Scientist: What surface does this nanobody cover on its target, a head-tail connector protein from Bacillaceae?

Target: MLEDIKTVLRIDGTEDDYWLSSLISSAKTEIQGSTGVIVDESNDFHKNVVSLIVMKYHDTEMAEKLNPIIDRMLVHLQYQVTTTEEGTI

Starting nanobody: QVQLVESGGGLVQAGGSLRLSCAASGSVSSLTVVGWYRQAPGKQREVVATSTAGGTASYADSVKGRFTISRDNDKNTVDLQMNNLKPEDTADYYCRALTLLRNGRYETYWGQGTQVTVSS

Colleague: A mostly helical face, including the target's Y18, W19, S22 and Y57, plus a nearby loop. Numbering is sequential along each chain, without antibody conventions. All structures and outcomes here are a model's predictions, plausible but untested.

Scientist: The first step is V33Y, in CDR1, where valine rests against target W19, S22 and L23.

Colleague: It ranks far worse, with no reliable pose. Tyrosine is probably too bulky for that space.

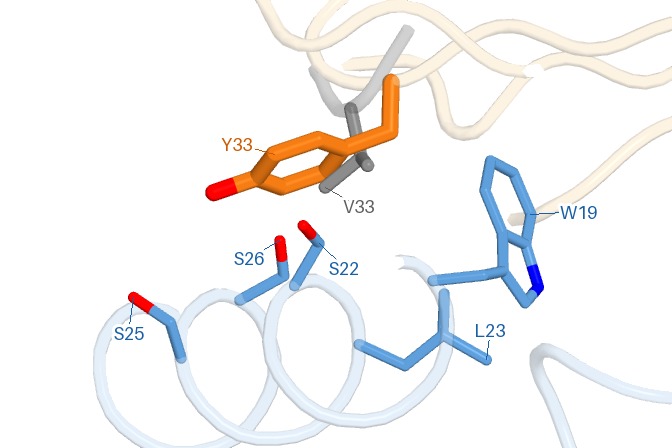
V33Y near target W19, S22 and L23, with the old side chain gray, the new orange and the target blue. The close-ups each come from a single predicted structure, whose polar contacts are dashed; only those that persist from model to model count as bonds in the text.

Scientist: What about Y106M with T108L, in CDR3? The tyrosine leans on target Y57; the threonine grazes target W19 and Y57.

Colleague: Predicted binding is greatly reduced, and placement becomes uncertain. Losing the aromatic pairing may matter, but either change could be responsible.

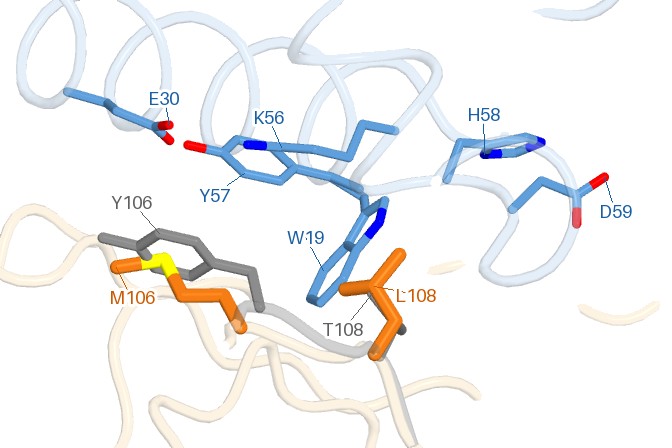
Y106M and T108L overlaid on the earlier pose, near target W19 and Y57.

Scientist: R96V shortens a CDR3 arginine lying against target W19.

Colleague: That is predicted to be harmful, leaving no dependable pose. Valine likely lacks arginine's reach across the tryptophan ring.

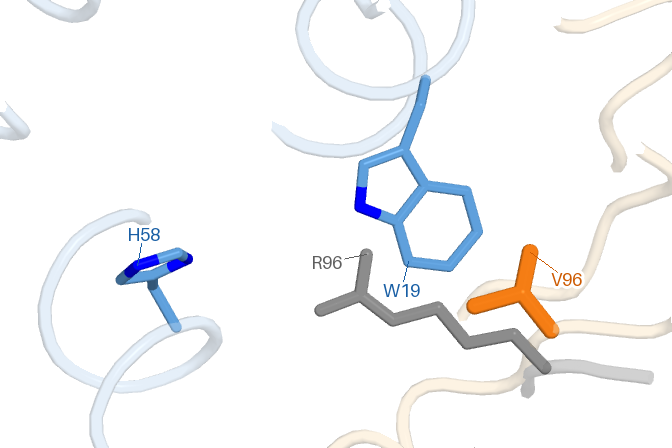
R96V near target W19 and H58.

Scientist: And T32N with G35K? These CDR1 residues brush target S26 and W19, respectively.

Colleague: The pair ranks worse and docks uncertainly. Lysine may not fit where glycine sat, though its effect isn't isolated.

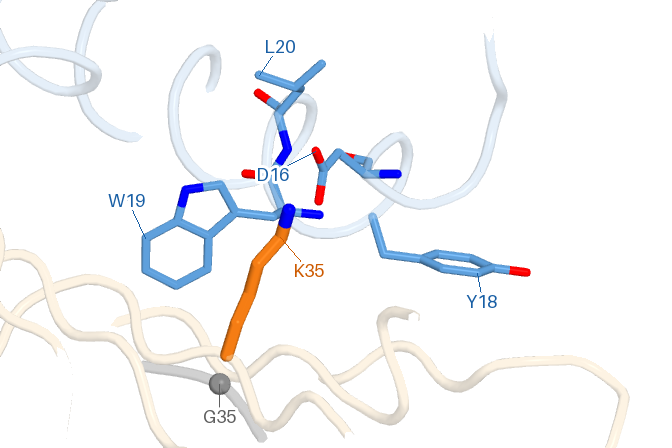
G35K overlaid on the earlier pose, near target Y18 and W19.

Scientist: L98K replaces a CDR3 leucine nestled against target L23 and Y57.

Colleague: Predicted affinity decreases sharply, and no clear pose emerges. Burying a charge in this hydrophobic patch is probably costly.

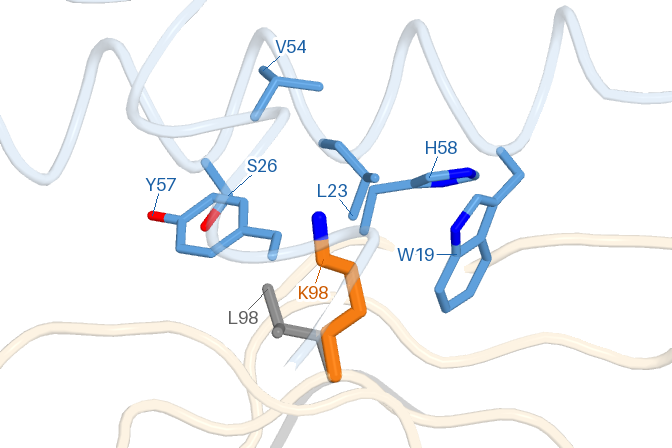
L98K overlaid on the earlier pose, near target L23 and Y57.

Scientist: R96L with Y106G alters the residues touching target W19 and Y57.

Colleague: They are predicted to destabilize the complex severely, leaving its arrangement unclear. Glycine removes the ring and loosens the loop, while leucine loses arginine's length and charge; both may contribute.

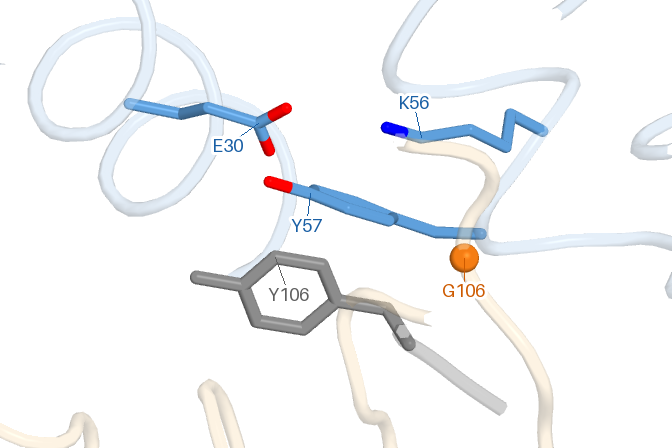
Y106G overlaid on the earlier pose, near target K56 and Y57.

Scientist: How about S58Y in CDR2, where serine meets target Y18?

Colleague: Predicted binding is improved, so this becomes the parent sequence. Tyrosine spans target Y18, S21 and S22, apparently covering helix surface that serine cannot reach.

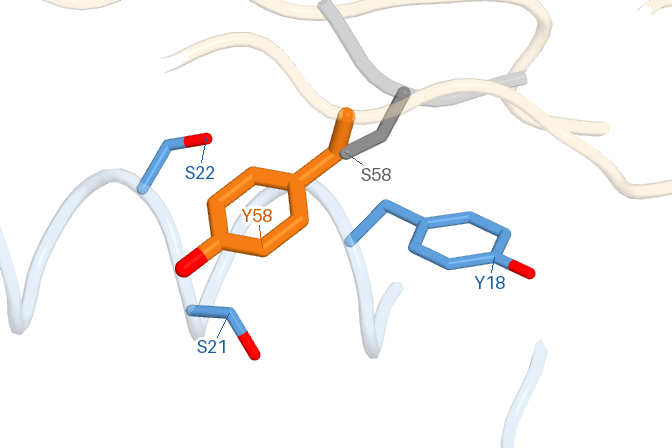
S58Y near target Y18, S21 and S22.

Scientist: Next is Y59D with R96N. The CDR2 tyrosine skims target Y18, and the arginine lies on target W19.

Colleague: This ranks much worse, without a trustworthy pose. Asparagine may be too short to cover the tryptophan, but the added aspartate could also hurt.

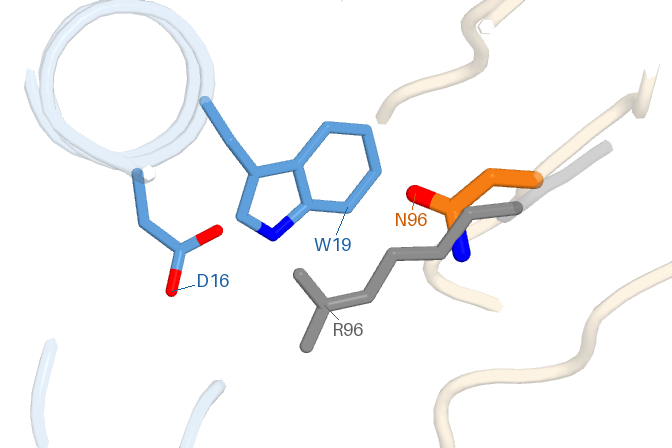
R96N near target D16 and W19.

Scientist: T32L changes the threonine that just reaches target S26.

Colleague: It is predicted to be harmless, with no real gain, so the parent sequence stays. Leucine meets target Y57, but that contact seems insufficient here.

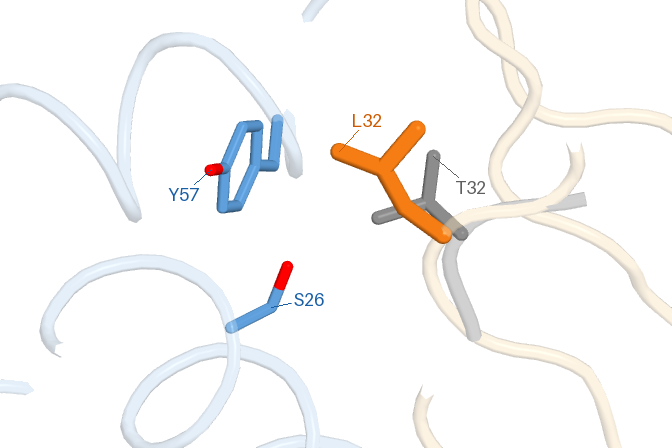
T32L near target S26 and Y57.

Scientist: Now V33F with Y106L. The valine touches target W19, S22 and L23, and the tyrosine now touches target K56 and Y57.

Colleague: Predicted binding is strongly reduced, and docking is unreliable. Phenylalanine could crowd the site as tyrosine seemed to, though binder position 106 also loses its ring.

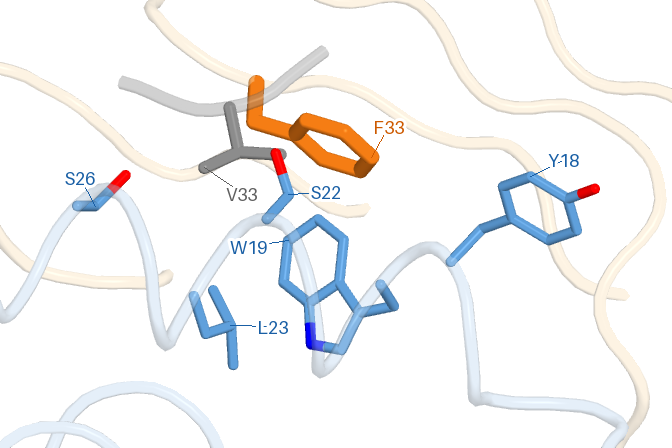
V33F near target W19, S22 and L23.

Scientist: Y58H swaps the ring spanning target Y18, S21 and S22.

Colleague: It ranks worse. Histidine keeps only target Y18, suggesting the larger ring's coverage matters. Elsewhere, binder Y106 leaves target K56, while binder T108 gains a hydrogen bond to target Y57's backbone.

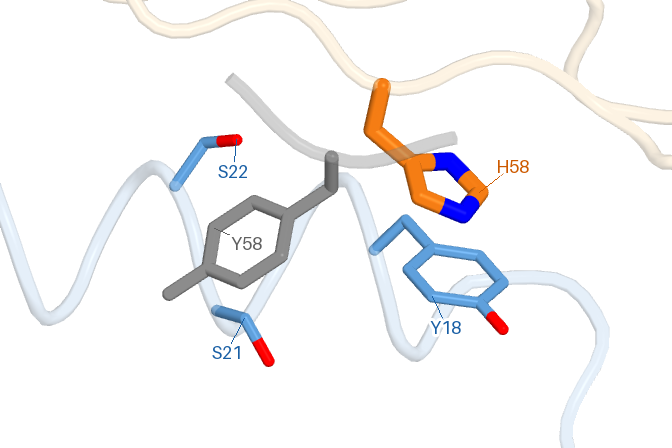
Y58H near target Y18, S21 and S22.

Scientist: And Y59R with Y106L? One tyrosine grazes target Y18; the other rests on target K56 and Y57.

Colleague: Predicted affinity decreases steeply, with no settled pose. Every replacement of binder Y106 has fared badly, suggesting its ring matters, but each came with another change.

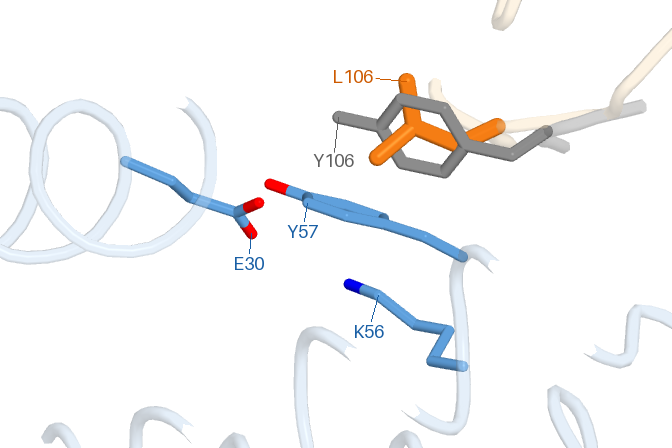
Y106L near target K56 and Y57.

Scientist: T50E replaces a CDR2 threonine that touches target Y18 and W19 and hydrogen-bonds to target S22.

Colleague: This is predicted to destabilize the complex. Glutamate keeps those contacts and adds a hydrogen bond to target W19's backbone. CDR3 gains contacts too, but binder V33, Y37 and V47 lose theirs with target L23, D16 and Y18, respectively. The longer, charged side chain may shift the whole fit.

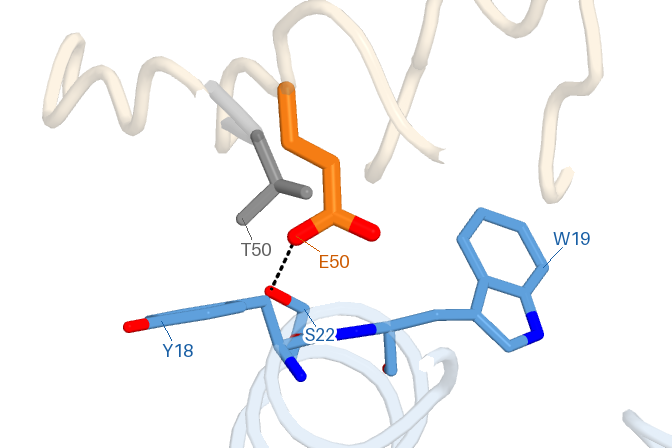
T50E near target Y18, W19 and S22.

Scientist: What of V33I with R96V? Both original residues touch target W19, and the valine also meets target S22 and L23.

Colleague: The combination ranks far worse, its placement unresolved. R96V was already unfavorable alone, so isoleucine's share is unclear.

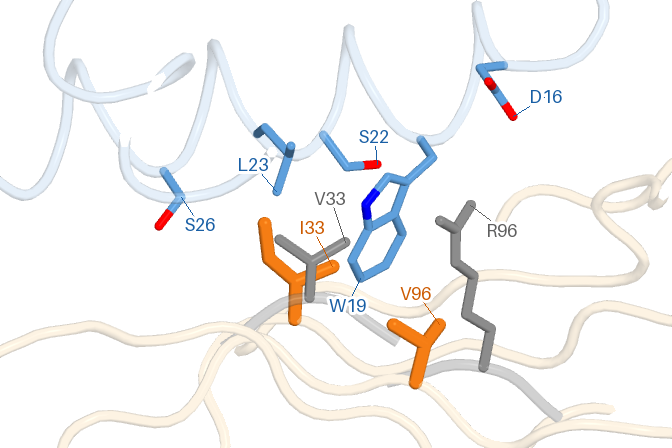
V33I and R96V near target W19, S22 and L23.

Scientist: Then G54A in CDR2, with R102Y and G104R in CDR3. None of these positions touches the target consistently.

Colleague: Together they are predicted to be helpful, and all carry forward. The alanine grazes target T29, and framework Q44 gains a hydrogen bond to target E15. Neither new CDR3 residue makes a lasting contact, so the gain is largely unexplained.

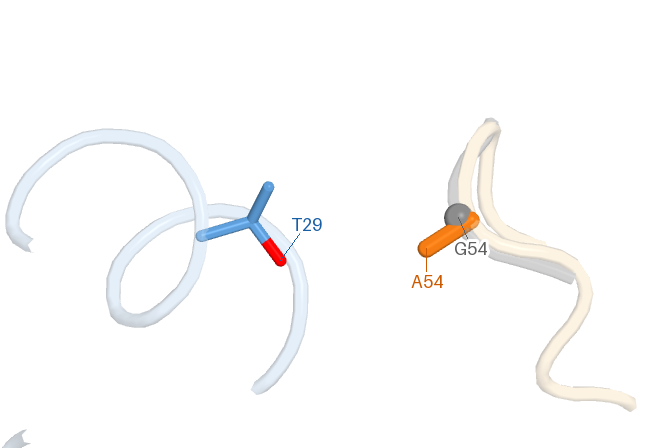
G54A near target T29.

Scientist: A57T comes with T108D. The CDR2 alanine has no consistent contact; the threonine brushes target W19 and Y57.

Colleague: Predicted affinity increases, and both join the parent sequence. The new threonine stays clear, and the aspartate only skims target W19. Binder R104 now meets target N67 and hydrogen-bonds to it through backbone, despite nearing the like-charged target K56. CDR3 may have repositioned, through either change.

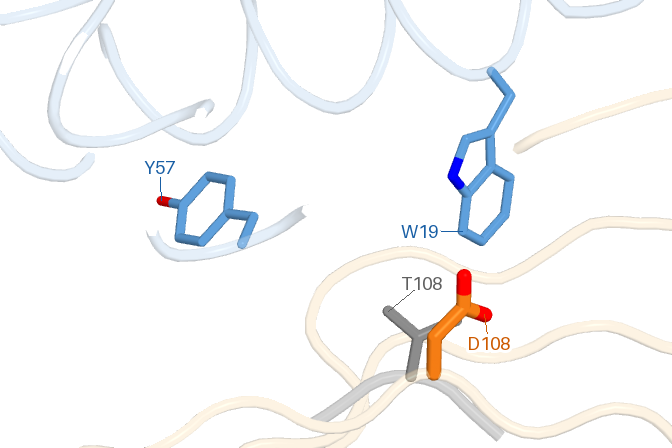
T108D near target W19 and Y57.

Scientist: What about T32L with L100K? The threonine grazes target S26, and the CDR3 leucine has no regular partner.

Colleague: They are predicted to stabilize the complex and are kept. Binder L32 rests on target S26 and Y57, while the lysine makes no lasting contact. Binder V47 gains a backbone hydrogen bond with target E15, and binder R105 bonds to target T60. Binder R104 moves away from target K56, though binder V33 loses target L23. T32L made no difference earlier, so the gain may depend on the lysine or the intervening changes.

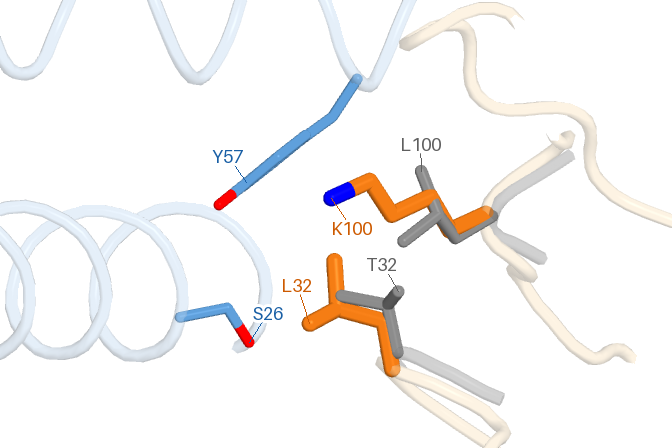
T32L and L100K, with target S26 and Y57.

Scientist: Now L32M, T56S and Y59S. The leucine touches target S26 and Y57, while the CDR2 threonine and tyrosine brush target S25 and Y18.

Colleague: That set ranks worse. Methionine keeps only target Y57, and the serines retain the light contacts. Binder V33 regains target L23 and binder Y106 rests on target T60, but binder R105 loses its hold on target T60 and A63. That loss may matter, though no single change can be blamed.

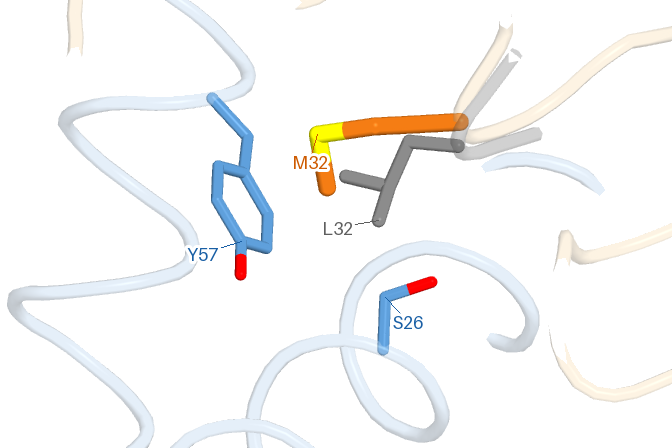
L32M near target S26 and Y57.

Scientist: A97D changes a CDR3 alanine that lightly touches target W19.

Colleague: It is predicted to be very harmful, with no credible pose. A charge beside the tryptophan may be poorly solvated or disturb the loop's base.

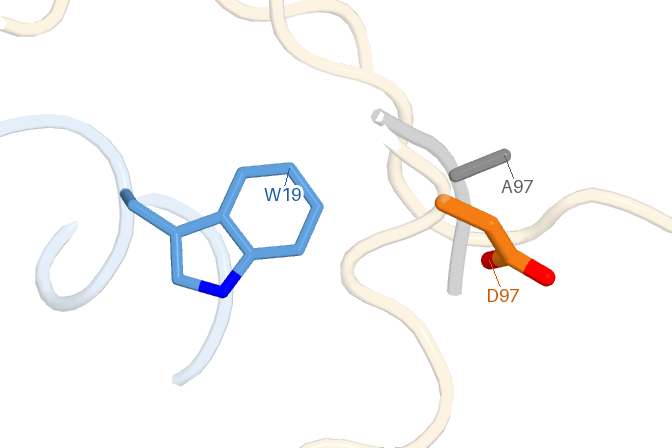
A97D overlaid on the earlier pose, near target W19.

Scientist: Which design is best overall?

Colleague: The one carrying T32L, G54A, A57T, S58Y, L100K, R102Y, G104R and T108D. It ranks far better than the start, with a confidently predicted interface.

Final nanobody: QVQLVESGGGLVQAGGSLRLSCAASGSVSSLLVVGWYRQAPGKQREVVATSTAAGTTYYADSVKGRFTISRDNDKNTVDLQMNNLKPEDTADYYCRALTKLYNRRYEDYWGQGTQVTVSS

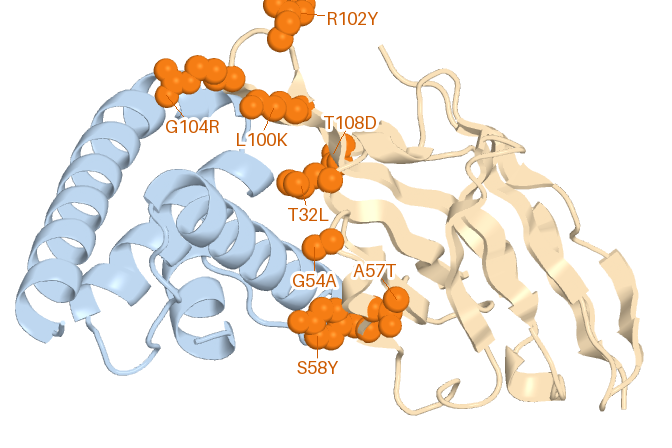
The final complex, target pale blue and binder pale orange, with changed side chains as orange spheres.

Scientist: So what does this target want from a binder?

Colleague: The predictions favor a snug fit around target W19, supplied by the binder's small V33 and T50, aromatic Y37, long R96 and hydrophobic L98. They favor a large ring at binder 58 across target Y18, S21 and S22, and hydrophobic cover for target Y57 from binder L32, L98 and probably an aromatic at 106.

Polar contacts complete the modelled interface. Binder Y37, T50 and D61 hydrogen-bond to target D16, S22 and Y18, respectively. Binder R105 bonds to target T60, and binder R104 forms a salt bridge with target D71.

The predictions argue against bulky rings at binder 33, shorter side chains at 96, and the charges tried at 50, 97 and 98. They also caution against adding a hydrogen bond at the expense of the surrounding fit.